The starting design is an antibody Fv against the biotinylated protein TB7.3 of Mycobacterium tuberculosis. Every structure here, and every gain, loss or tie, is computed rather than measured.

Target: AEDVRAEIVASVLEVVVNEGDQIDKGDVVVLLESMKMEIPVLAEAAGTVSKVAVSVGDVIQAGDLIAVIS

Starting design: VH: QVQLVQSGAEVKKPGASVKVSCKGSGYEFTILSIHWVRQAPGQRLEWIGEIDPEDGETKYNQKFKGRVTLTVDISASTAYMELSSLRSEDTAVYYCARQMKRESVYLLDIWGQGTLVTVSS VL: DVVMTQSPLSLPVTPGEPASISCRSSQSLLLSGGWNGLNWYLQKPGQSPQLLIYGASDRFSGVPDRFSGSGSGTDFTLKISRVEAEDVGVYYCMQLDEDSGTFGQGTKVEIK

HC and LC mark the binder's heavy and light chains, each numbered sequentially. The first HC binding loop lies along a target strand, making backbone hydrogen bonds to Glu38 and resting against Pro40 and Leu42. The third reaches the target's acidic Glu14, Asp24 and Asp27. Each variant is compared with the working design, the best so far.

## HC 27 and 102

Problem: HC Tyr27 touches target Glu38, while HC Arg102 pairs with target Glu14 and touches Val16. Any binding benefit from isoleucine in place of Tyr27 and phenylalanine in place of Arg102?

Solution: None. They're a large predicted liability. No reliable pose emerges. Losing the salt bridge may matter, but neither change is tested alone.

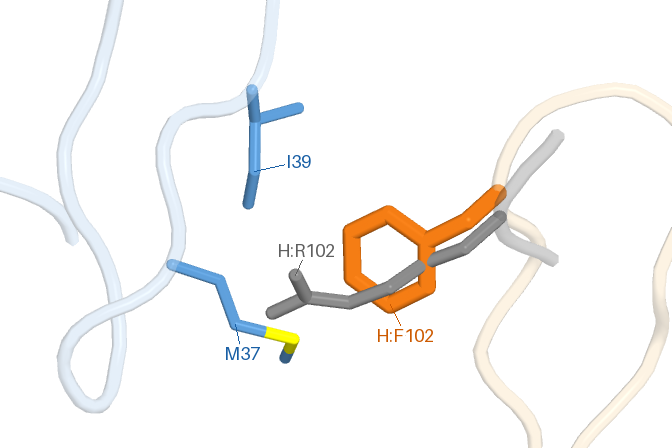
Phenylalanine (orange) in place of HC Arg102 (gray, old binder overlaid), with target Met37 and Ile39 (blue). These views use one predicted model apiece and draw its polar contacts as dashes; a bond that most other predictions lack is treated as absent in the text.

## LC 35

Problem: LC Trp35 grazes target Gln22. Should lysine in its place be avoided?

Solution: No, it boosts predicted binding and joins the working design. Lysine makes no lasting contact, so contacts don't explain the gain, though its positive charge may suit this acidic target.

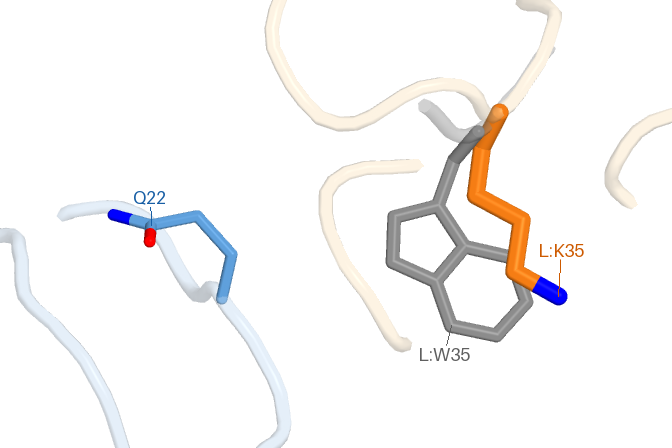
Lysine in place of LC Trp35, with target Gln22.

## LC 33

Problem: LC Gly33 has no consistent target contact. Is the variant with asparagine in its place an improvement?

Solution: No, it's predicted to be on par and is set aside. Asparagine only brushes target Gln22, apparently too lightly to matter.

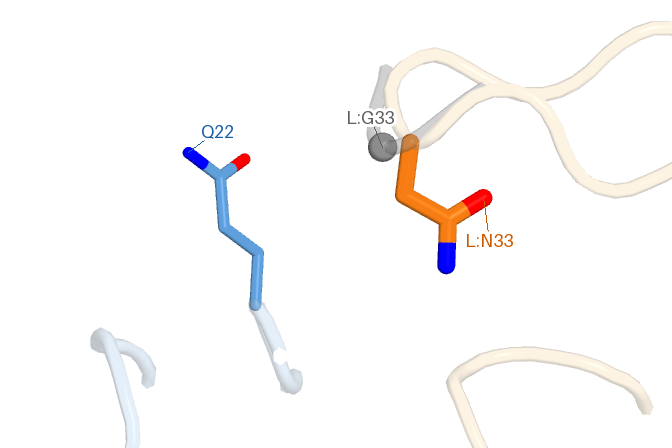
Asparagine in place of LC Gly33, with target Gln22.

## HC 100

Problem: HC Met100 nestles against target Val28 and Leu31. Would alanine in its place be expected to raise or lower binding?

Solution: Lower it, most likely, and sharply. The pose becomes uncertain. Alanine is probably too short to cover this hydrophobic patch.

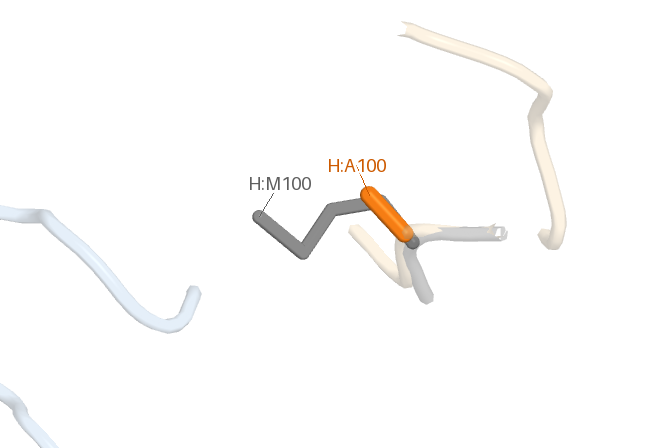
Alanine in place of HC Met100, with the old binder overlaid.

## HC 103 and LC 33

Problem: HC Glu103 skims target Val16 and Asp27, and LC Gly33 has no steady partner. Any benefit from glycine in place of Glu103 plus asparagine in place of Gly33?

Solution: Yes, a large predicted benefit, and both are kept. Glycine grazes target Asp27, and asparagine grazes target Gln22. Since asparagine alone is neutral, the likely cause is removing a negative charge from beside the target's acidic residues.

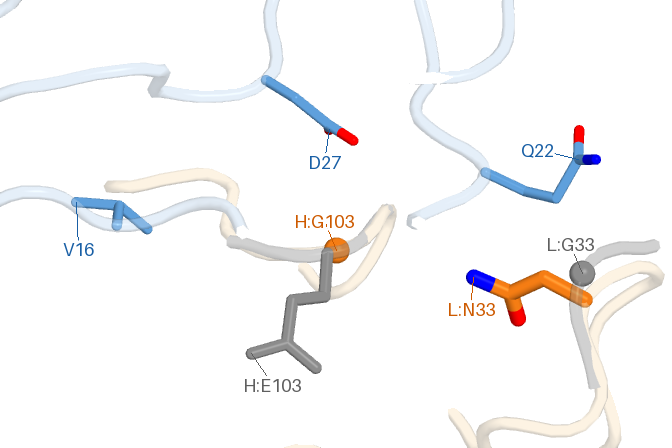
Glycine in place of HC Glu103 and asparagine in place of LC Gly33, with target Val16, Gln22 and Asp27.

## HC 101 and 103

Problem: HC Lys101 forms a salt bridge with target Asp24 and grips the loop from Lys25 to Val28. HC Gly103 brushes target Asp27. Should glutamine in place of Lys101, with arginine in place of Gly103, be avoided?

Solution: Yes, predicted binding drops. Glutamine keeps the loop contacts and arginine pairs with target Asp21, but the Asp24 bridge goes, as do some contacts with target Glu38 and Pro40. Lysine's lost charge may be responsible, though this variant cannot separate the changes.

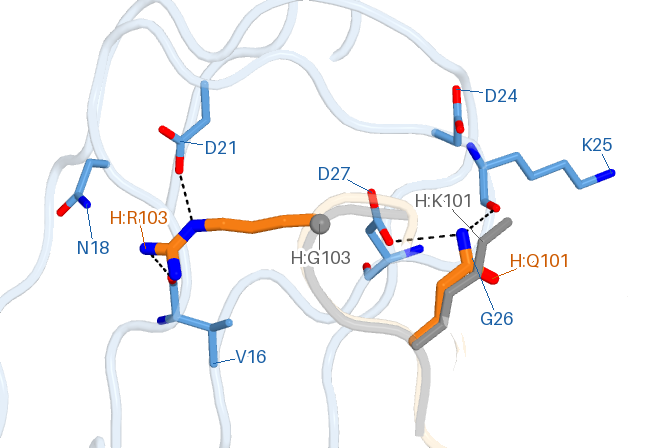
Glutamine in place of HC Lys101 and arginine in place of HC Gly103, with target Asp21, Asp24 and Asp27.

## HC 31 and 104

Problem: HC Ile31 rests on target Pro40, and HC Ser104 makes a backbone hydrogen bond to target Asp27. Is asparagine in place of Ile31, with glycine in place of Ser104, an improvement?

Solution: No, it's a big predicted step backward. Asparagine bonds to Pro40's backbone, and glycine keeps the Asp27 bond. Lost hydrophobic packing, a floppier loop or both could be responsible.

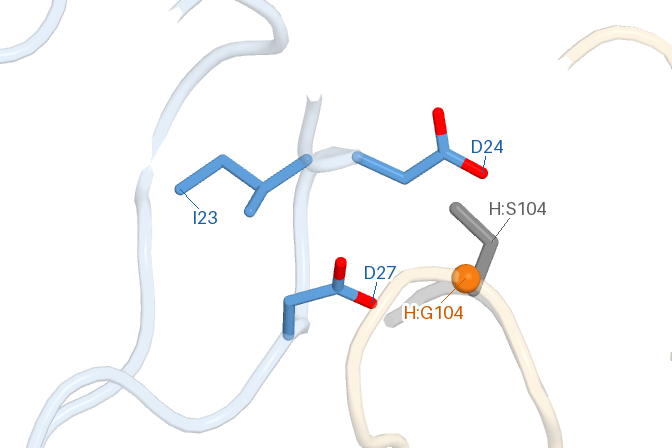
Glycine in place of HC Ser104, with target Ile23, Asp24 and Asp27.

## HC 28

Problem: HC Glu28 shares a backbone hydrogen bond with target Glu38. Would proline in its place be expected to raise or lower binding?

Solution: Raise it, most likely, so proline is carried forward. It cannot donate a backbone hydrogen bond, but it settles against target Met37 and Ile39. That hydrophobic fit seems to outweigh the bond and some packing lost elsewhere.

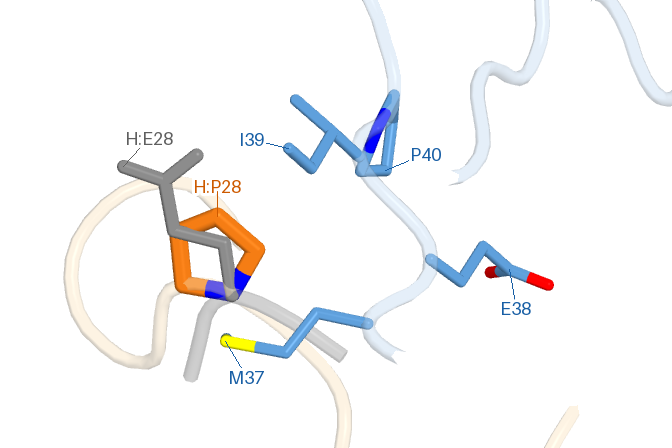
Proline in place of HC Glu28, with target Met37 through Pro40.

## HC 103

Problem: HC Gly103 lightly touches target Asp27. Any benefit from arginine in its place, on its own?

Solution: No predicted benefit, no harm, so glycine stays. Arginine gains a salt bridge to target Asp21, yet avoiding negative charge may be what counts here. This also points to the HC Lys101 replacement as the trouble in the earlier pair.

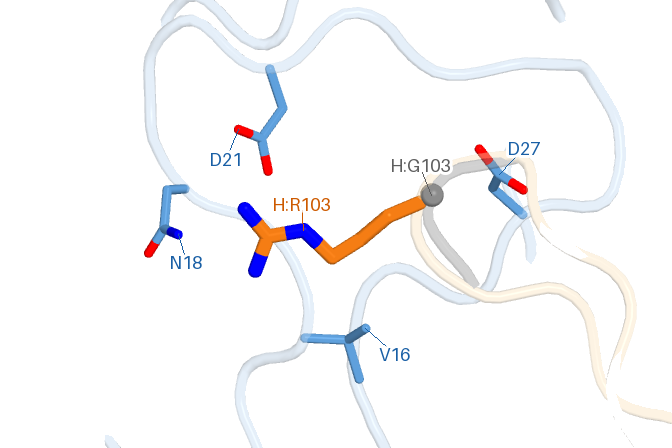
Arginine in place of HC Gly103, with target Asp21 and Asp27.

## HC 28 and 105

Problem: HC Pro28 lies against target Met37 and Ile39, while HC Val105 has no stable contact. Should threonine in place of both be avoided?

Solution: Yes, modelled binding drops. HC Thr28 restores the backbone bond to target Glu38, and HC Thr105 finds no regular partner. Losing proline's packing is a plausible cause, but position 105 may contribute.

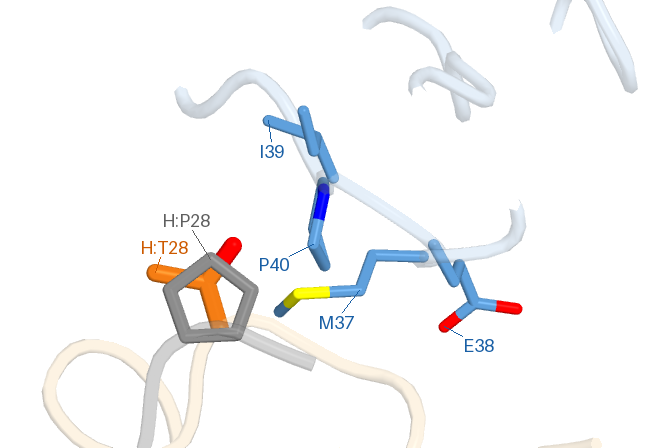
Threonine in place of HC Pro28, with target Met37 through Pro40.

## LC 33 again

Problem: LC Asn33 just reaches target Gln22. Is histidine in its place an improvement over the working design?

Solution: No, it's computed to be on par, and asparagine stays. Histidine leans on target Gln22 and hydrogen-bonds to it and Asp24. These bonds may merely replace ones made with water.

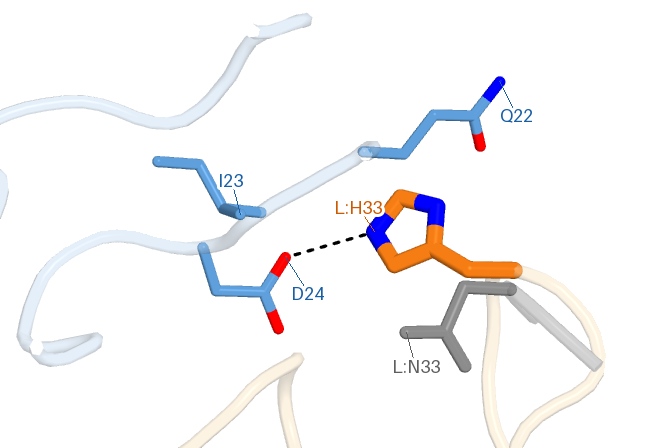
Histidine in place of LC Asn33, with target Gln22, Ile23 and Asp24.

## HC 27 and 103

Problem: HC Tyr27 now skims target Met37 and Glu38, and HC Gly103 skims target Asp27. Would asparagine in place of both be expected to raise or lower binding?

Solution: Lower it, most likely, and by a lot. HC Asn27 bonds to target Glu38's backbone and HC Asn103 to target Asp21, while packing along the strand rearranges. The tyrosine ring may brace its loop, but neither change is isolated.

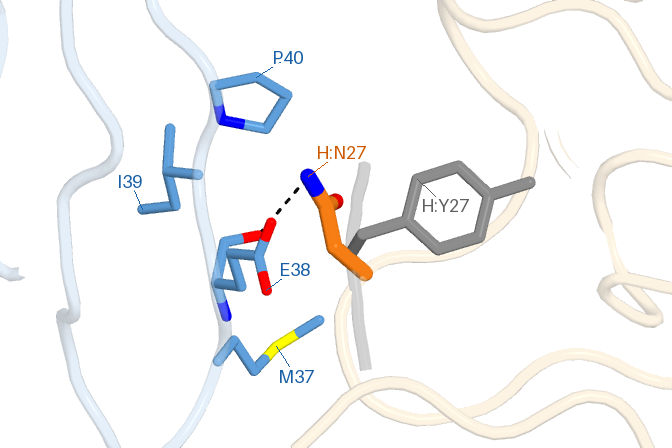
Asparagine in place of HC Tyr27, with target Met37 through Pro40.

## HC 104

Problem: HC Ser104 now hydrogen-bonds to target Asp24 as well as Asp27. Any benefit from glycine in its place?

Solution: None. It's a predicted liability. The backbone bond to Asp27 survives but the Asp24 bond disappears, suggesting that serine's hydroxyl matters.

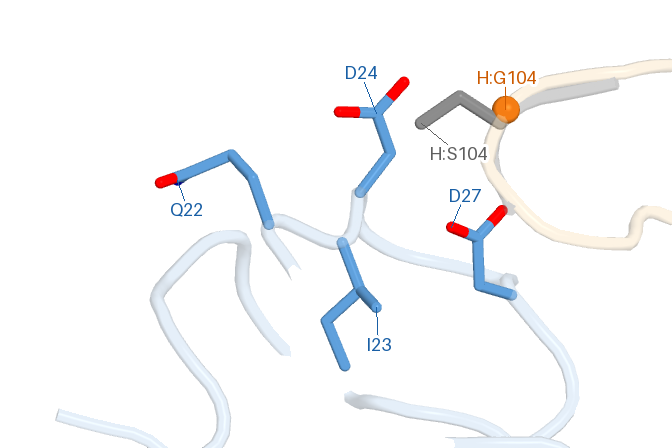
Glycine in place of HC Ser104, with target Asp24 and Asp27.

## HC 101

Problem: HC Lys101 still pairs with target Asp24 and follows the loop through Val28. Should tyrosine in its place be avoided?

Solution: Yes, predicted binding drops steeply. There is no dependable pose to inspect, but a bulky, neutral ring probably cannot replace a slender, positive side chain against this acidic loop.

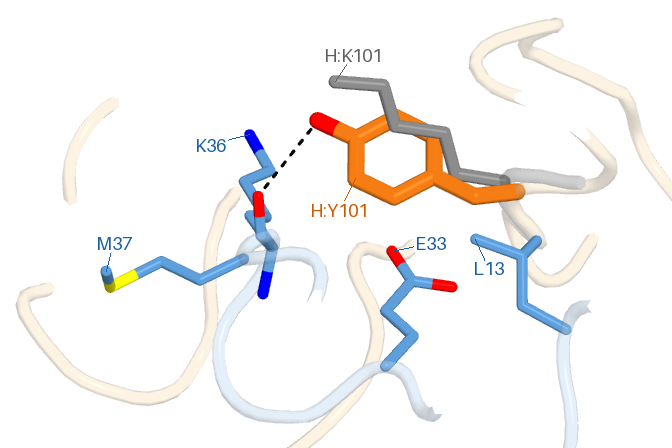
Tyrosine in place of HC Lys101, old binder overlaid, with target Leu13, Glu33, Lys36 and Met37.

## What the target wants

The best variant, predicted to bind far better than the start, carries HC Pro28, HC Gly103, LC Asn33 and LC Lys35.

Final design: VH: QVQLVQSGAEVKKPGASVKVSCKGSGYPFTILSIHWVRQAPGQRLEWIGEIDPEDGETKYNQKFKGRVTLTVDISASTAYMELSSLRSEDTAVYYCARQMKRGSVYLLDIWGQGTLVTVSS VL: DVVMTQSPLSLPVTPGEPASISCRSSQSLLLSNGKNGLNWYLQKPGQSPQLLIYGASDRFSGVPDRFSGSGSGTDFTLKISRVEAEDVGVYYCMQLDEDSGTFGQGTKVEIK

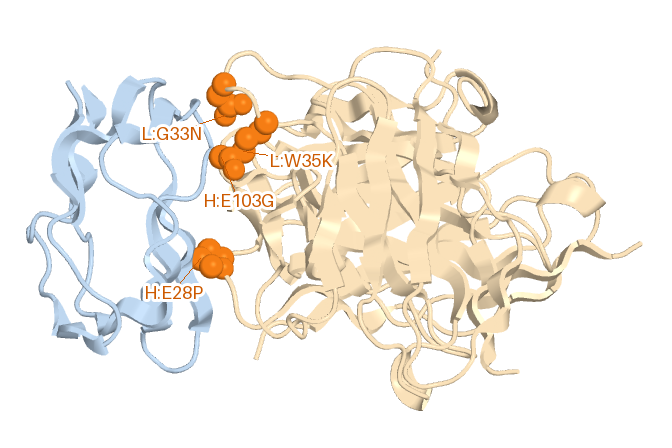
The final complex, with the target pale blue, the binder pale orange and changed side chains as orange spheres.

The predictions favor an interface carried by the heavy chain. Against the target's acidic loop, they prefer lysine at HC 101 and serine at HC 104, with a long hydrophobic methionine at HC 100 covering target Val28. Along the target strand, they prefer proline at HC 28. HC Tyr27, Ile31 and Arg102 look worth keeping, although each is changed only as part of a pair. HC Arg98 forms a salt bridge with target Glu38 but is untested.

The predictions argue against glutamate at HC 103, where glycine and arginine do about equally well, and prefer lysine to tryptophan at LC 35. They also discourage shrinking HC 100 or putting a ring at HC 101, and give no clear reward for extra hydrogen bonds at LC 33.